Reviewing edits to a nanobody against a bacterial glutaredoxin

A methionine in a surface loop marks this site on a bacterial glutaredoxin, a small redox protein. The binder is a nanobody, numbered sequentially along its chain. All structures and outcomes here are computed, so any effect on binding is a prediction, not a measurement.

Target sequence: MTVKVYSTKTCPWCVKVKEYLDSLHVAFDEVDVSADREAAMELVKKTKQMGVPVTQIEDRFIVGYDPGSLETCLREAGLL

Starting nanobody: QVQLQESGGGLVQPGGSLRLSCIASGRELSIYRMGWFRQVPGKERTFVSGIFFEGDFTYYVNSVKGRFTISRDRAKNTVYLQMNSLKPEDTAVYYCAAGGDGSPGDYWGQGTQVTVSS

Folding the sequences together gives this model.
């Protein structure tokens, strides 16, 4: 899988990211960092912060709801 | 509009203990996660421990497992870091981090110095 969304169950901005990806017909995996220590550690290692949402596209990590960066990274990865 | 205030830092000998506290305050305070990072001068700030309030889910960097314990006060937006068996390599400025549903990143405190030296 080339797209992964780091999220929690109660995160409203995580919902917005998922809705955005759905609107672009981009498939993604979702991981709940409040239930997966390995994912939570990867998030802090790669982004130097604890916040969600974070969208991983291949090796790139996009922090927050950022449609511009998401679109750019998706295009560069050939997913758009 | 979230303010974080750390306290509890200080100077201790190797093998000693300290307890850090961080209280989050401000308007529309909806905090879902809190944690601790630390920074040695000249290096990037690095993760120490975190807690997600849903399920009281805690996690730690490997170098502090078994020595540090993160906990929170459910009645207020306060997190604690109990630091036992302190080593000189734990010397750093410790920053509290917290986040809610209104920010893509964390809010940060001003830091509290922890010095472990004989």

Initially, binder framework residues Phe37 and Phe47 meet that methionine, target Met50, while CDR2 lies along target residues 33 to 41. Each round edits the binder's best sequence so far, called the parent sequence, and is ranked against it.

1. Pro104Gln replaces a CDR3 proline that grazes target Gln49, Gly51, Val52, Val63 and Gly64. The variant ranks lower. The glutamine finds no lasting contact, and binder Asp101 leaves target Pro12. In this sequence, proline may help hold the loop in place.

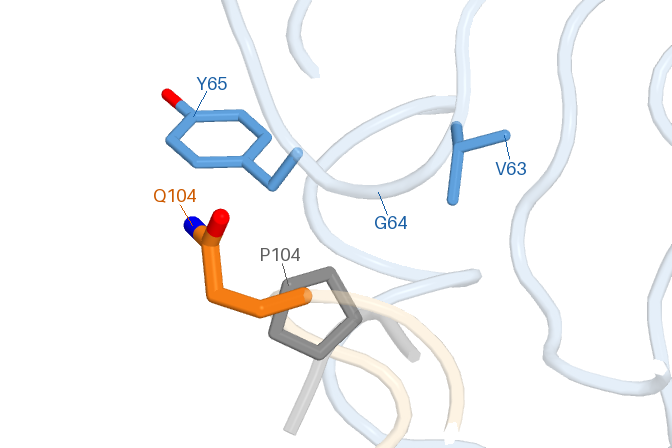
Pro104Gln near target Val63, Gly64 and Tyr65, with the old side chain gray, the new one orange and target residues blue. The close-ups each come from a single predicted structure, whose polar contacts are dashed; the discussion ignores those that don't recur across predictions.

2. Phe57Gln removes a CDR2 ring that lies across target Ser34, Ala35, Asp36 and Arg37. It ranks far lower. Glutamine only skims this stretch, and the backbone of binder Thr58 loses its hydrogen bond to target Arg37. A broad, flat side chain seems necessary here.

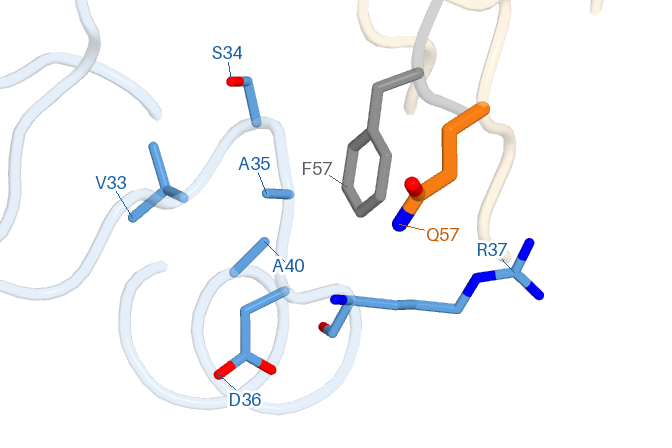
Phe57Gln beside target residues Val33 to Arg37 and Ala40.

3. Asp106Pro changes a CDR3 aspartate that rests against target Met50 and hydrogen-bonds to its backbone. The result ranks far below the parent sequence. Proline touches target Gln49 instead, and binder Phe47 loses Met50. Proline cannot replace the side-chain hydrogen bond and may also distort the loop.

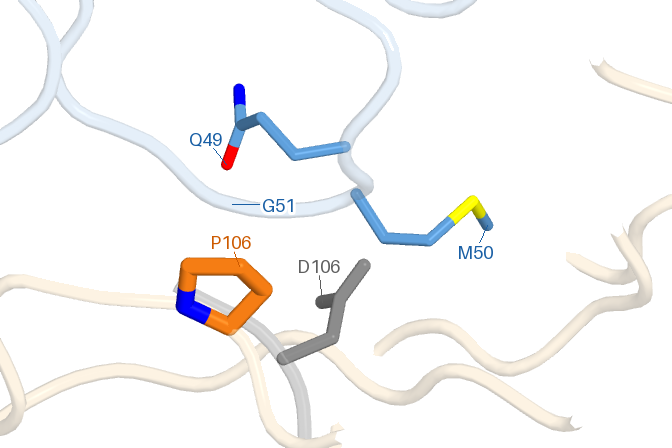
Asp106Pro beside target Gln49, Met50 and Gly51.

4. Gly50Asp adds a side chain to CDR2 where glycine just brushes target Met50. This ranks far lower. The aspartate presses against Met50, the pose shifts, and binder Phe52 loses target Val33 and Ser34. A charged group probably fits poorly in the nonpolar space around the methionine.

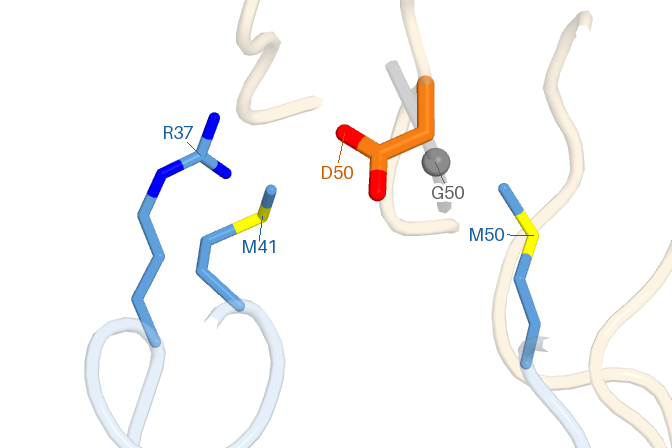
Gly50Asp with target Arg37, Met41 and Met50.

5. Arg33Val and Gly55Asn come together. In CDR1, the arginine lies against target Met50 and Gly51, while the CDR2 glycine has no stable contact. The pair ranks higher and becomes the parent sequence. The valine keeps contact with Met50, the asparagine hydrogen-bonds to the backbone of target Ser34, and binder Tyr32 reaches target Val52. A compact nonpolar neighbor for Met50 and an added hydrogen bond are both plausible benefits, but neither edit is tested alone.

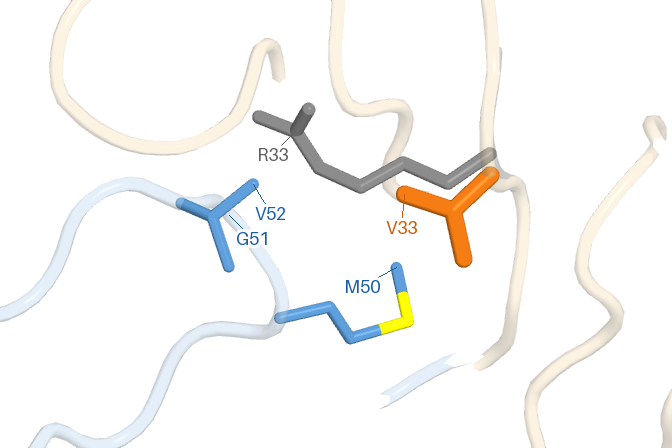
Arg33Val beside target Met50, Gly51 and Val52.

6. Tyr59Thr shortens a CDR2 residue spanning target Arg37, Ala40 and Met41. The design ranks lower. Threonine retains only Arg37, suggesting that the ring's reach along this helix matters.

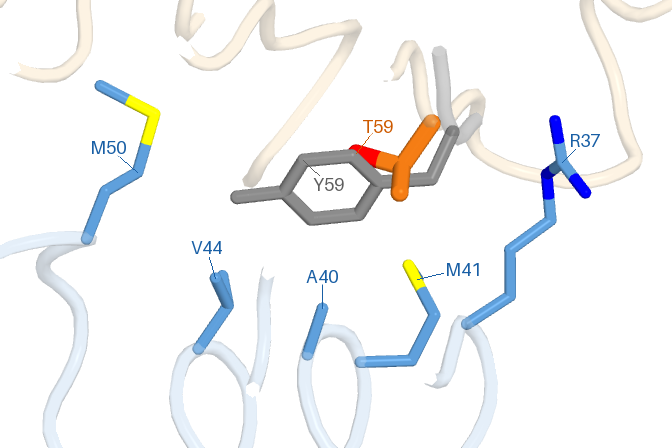
Tyr59Thr with target Arg37, Ala40, Met41, Val44 and Met50.

7. Tyr32His swaps a CDR1 ring that touches target Val52 and hydrogen-bonds to its backbone. It ranks higher and is carried forward. Histidine settles against target Cys11, and binder Glu54 gains a hydrogen bond to target Thr8. The smaller ring may fit better, although the contacts do not establish why.

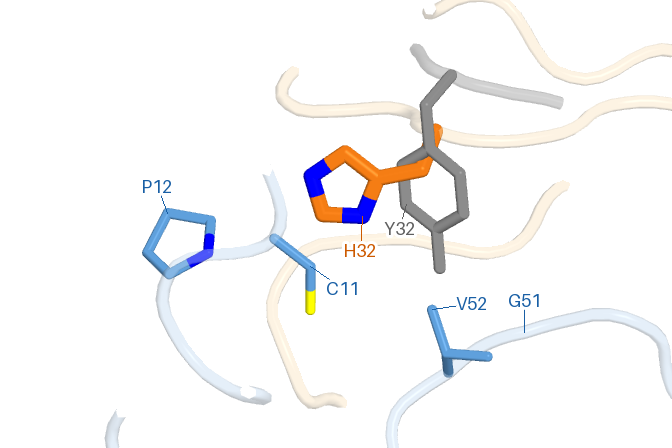
Tyr32His among target Cys11, Pro12, Gly51 and Val52.

8. Phe57Trp enlarges the ring covering target Ser34 to Arg37. The ranking is essentially unchanged, so phenylalanine stays. Tryptophan covers a similar patch, trading target Ala35 for Ala40, while target Arg37 exchanges its hydrogen bond with binder Thr58 for bonds with binder Tyr60 and Asn62. Read alongside round 2, this suggests that either aromatic ring serves.

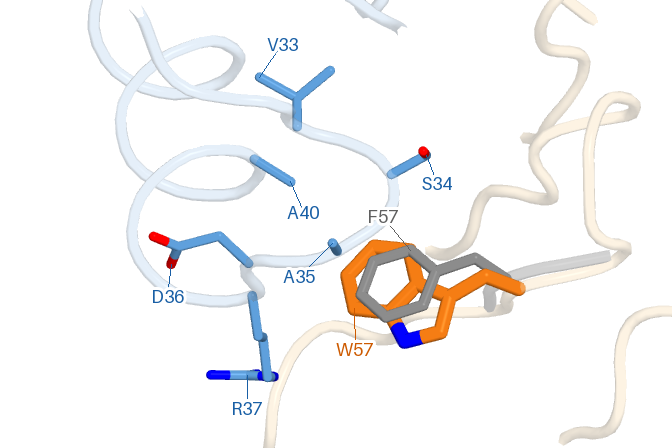
Phe57Trp beside target residues Val33 to Arg37 and Ala40.

9. Asn55Asp puts a charge on the CDR2 residue that hydrogen-bonds to the backbone of target Ser34. The variant falls far lower in rank. Aspartate forms a salt bridge with target Arg37, but the pose shifts and binder Phe52 and Glu54 both lose target Thr8. Asparagine can donate a hydrogen bond to a backbone carbonyl and aspartate cannot, which may explain the rearrangement.

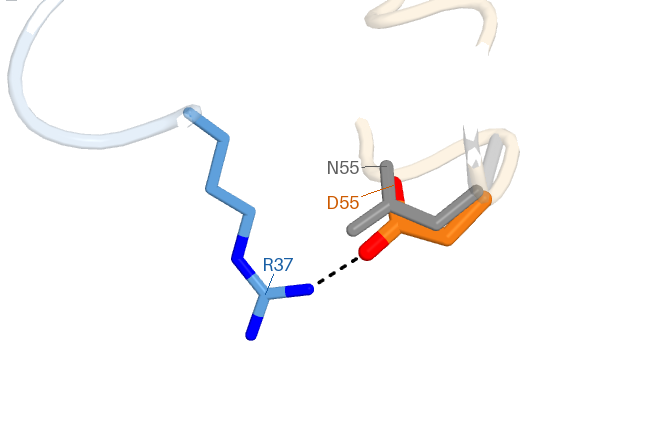
Asn55Asp near target Arg37, with the old binder laid onto the new pose.

10. Glu54Leu replaces a CDR2 glutamate that hydrogen-bonds to target Thr8 and Thr10 but sits near the like charge of target Asp32. It ranks far lower. Leucine makes only a glancing contact with Thr10. The lost hydrogen bonds apparently outweigh any relief from repulsion.

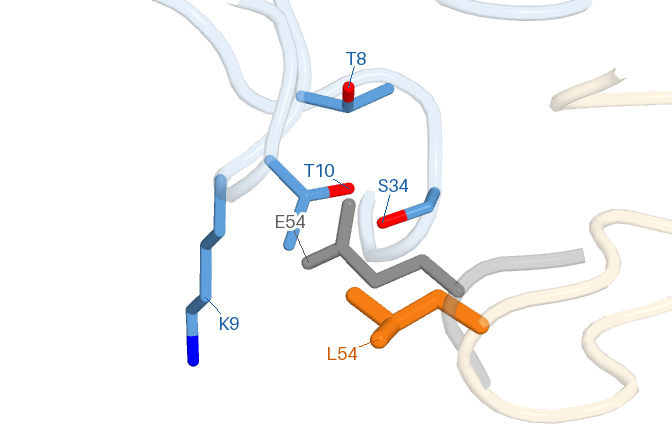
Glu54Leu with target Thr8, Lys9, Thr10 and Ser34.

11. Tyr59Asp is paired with Gly102Ser. The tyrosine now covers target Arg37, Ala40, Met41 and Val44, and the CDR3 glycine lightly meets target Trp13, Val52, Pro53, Gly64 and Tyr65. Together the edits rank far lower. The variant cannot be placed reliably on the target, so its contacts are unknown. Round 6 makes the lost ring a suspect, but the serine may contribute.

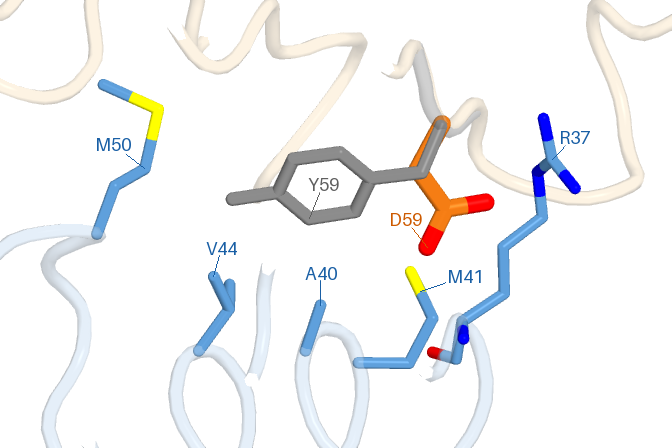
Tyr59Asp with target Arg37, Ala40, Met41, Val44 and Met50, the variant laid onto the earlier design's pose.

12. Phe52Ser accompanies Asp106Glu. The CDR2 phenylalanine sits against target Thr8, Val33 and Ser34, and the aspartate hydrogen-bonds along target Gln49, Met50 and Gly51. This combination ranks lower. Serine bonds to the backbone of target Ser34, while glutamate keeps only a contact with Gln49. Either the missing ring or an acid too long for the loop could be responsible.

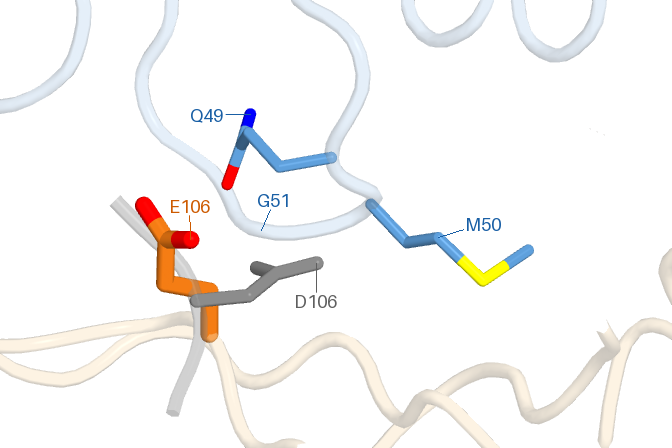
Asp106Glu beside target Gln49, Met50 and Gly51.

13. Gly35Ser adds a small side chain at the end of CDR1, where glycine grazes target Met50. The design ranks far below the parent sequence. Serine also only grazes Met50, yet binder Phe37 loses that residue and binder Phe57 loses target Ala35 and Asp36. As in round 4, glycine may leave room that the methionine needs.

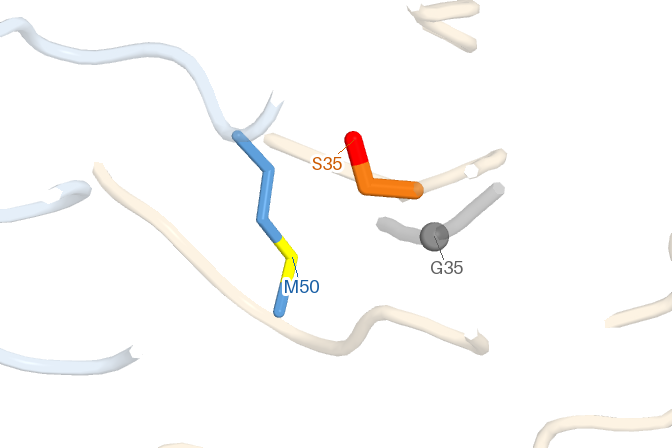
Gly35Ser beside target Met50.

14. Asp101Ser changes a CDR3 residue whose backbone hydrogen-bonds to target Trp13. It ranks about level, and aspartate is retained. Serine is left with faint contact to Trp13, so neither that bond nor the charge appears essential.

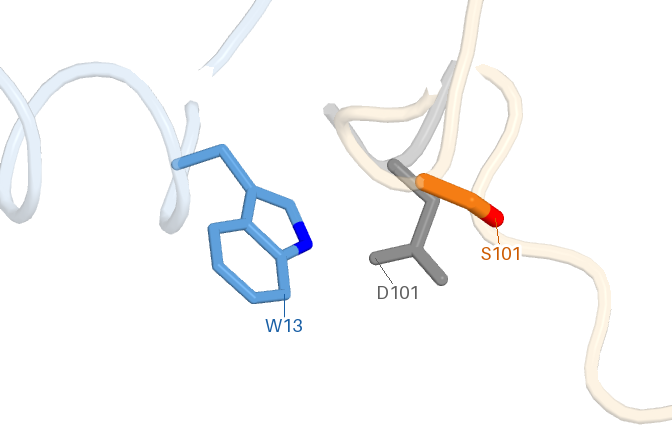
Asp101Ser beside target Trp13.

15. Gly102Lys puts a long side chain at the glycine that skims target Trp13, Val52, Pro53, Gly64 and Tyr65. The rank hardly moves, and the parent sequence stands. Lysine lies against Trp13 without changing other contacts, suggesting spare room but little to gain.

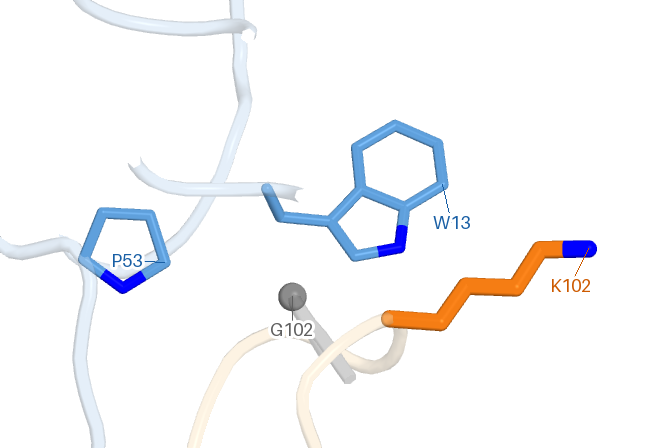
Gly102Lys with target Trp13 and Pro53.

16. Phe52Leu and Asp101Gln alter the ring against target Thr8, Val33 and Ser34 and the residue bonded to target Trp13. The pair ranks lower. Leucine keeps only Ser34. Glutamine reaches target Cys11 and Val52 and hydrogen-bonds to Thr8, which binder Glu54 releases. Losing the ring is a cause consistent with round 12, but glutamine could also be competing with Glu54.

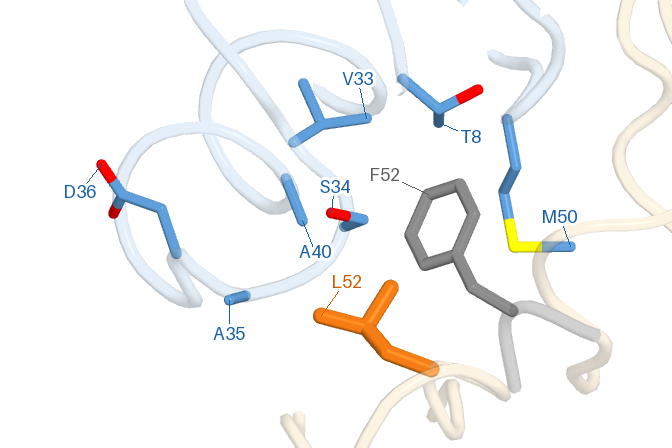
Phe52Leu with target Thr8, Val33 to Asp36, Ala40 and Met50.

17. Pro104Gln returns in a parent sequence whose proline only brushes target Val63. This time it ranks higher and is kept. Glutamine lightly touches target Val63 and Gly64, while binder His32 gains contact with target Gly51 and Val52, including a hydrogen bond to the Val52 backbone. The benefit is probably indirect: a more flexible CDR3 may suit the edited CDR1 better than the original one in round 1.

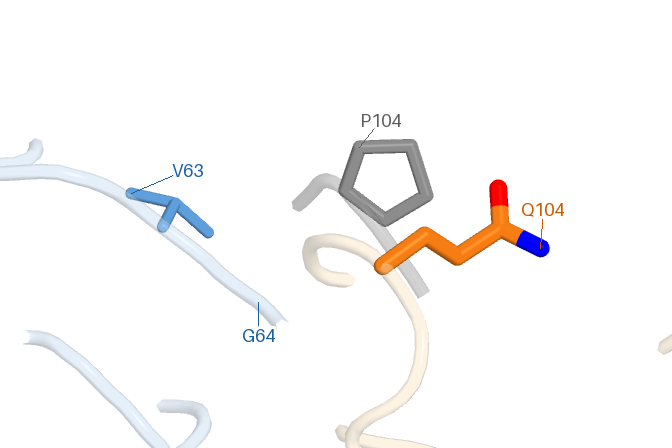
Pro104Gln near target Val63 and Gly64.

The best design overall carries Tyr32His, Arg33Val, Gly55Asn and Pro104Gln. It ranks far higher than the start, and its interface is predicted with confidence.

Final nanobody: QVQLQESGGGLVQPGGSLRLSCIASGRELSIHVMGWFRQVPGKERTFVSGIFFENDFTYYVNSVKGRFTISRDRAKNTVYLQMNSLKPEDTAVYYCAAGGDGSQGDYWGQGTQVTVSS

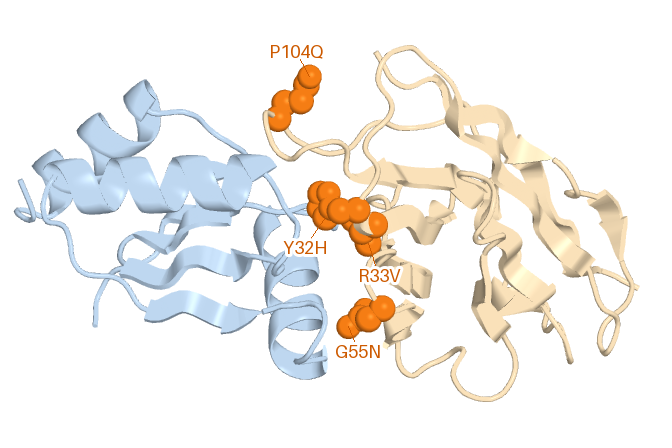
The whole final complex, with the target pale blue, the binder pale orange and side chains that differ from the start as orange spheres.

The predictions favor a nonpolar, uncrowded seat for target Met50. Binder Val33, Phe37 and Phe47 surround it, and glycines at binder positions 35 and 50 appear to leave it space. Binder Asp106 hydrogen-bonds to the same loop's backbone, and histidine is preferred to tyrosine at binder position 32. Binder Glu44 pairs with target Lys48 in the starting and final models, though it is never varied.

Along CDR2, the predictions favor phenylalanine or tryptophan at 57 over target Ser34 to Arg37, tyrosine at 59 along the adjoining helix and, less certainly, phenylalanine at 52. The polar edge suits binder Glu54 near target Thr10 and neutral binder Asn55 at the target Ser34 backbone. Binder positions 101 and 102, near target Trp13, tolerate some change, while the preference at 104 depends on the surrounding sequence. The changes to avoid are shrinking the CDR2 rings, crowding target Met50, and putting leucine at binder position 54, aspartate at 55 or proline at 106.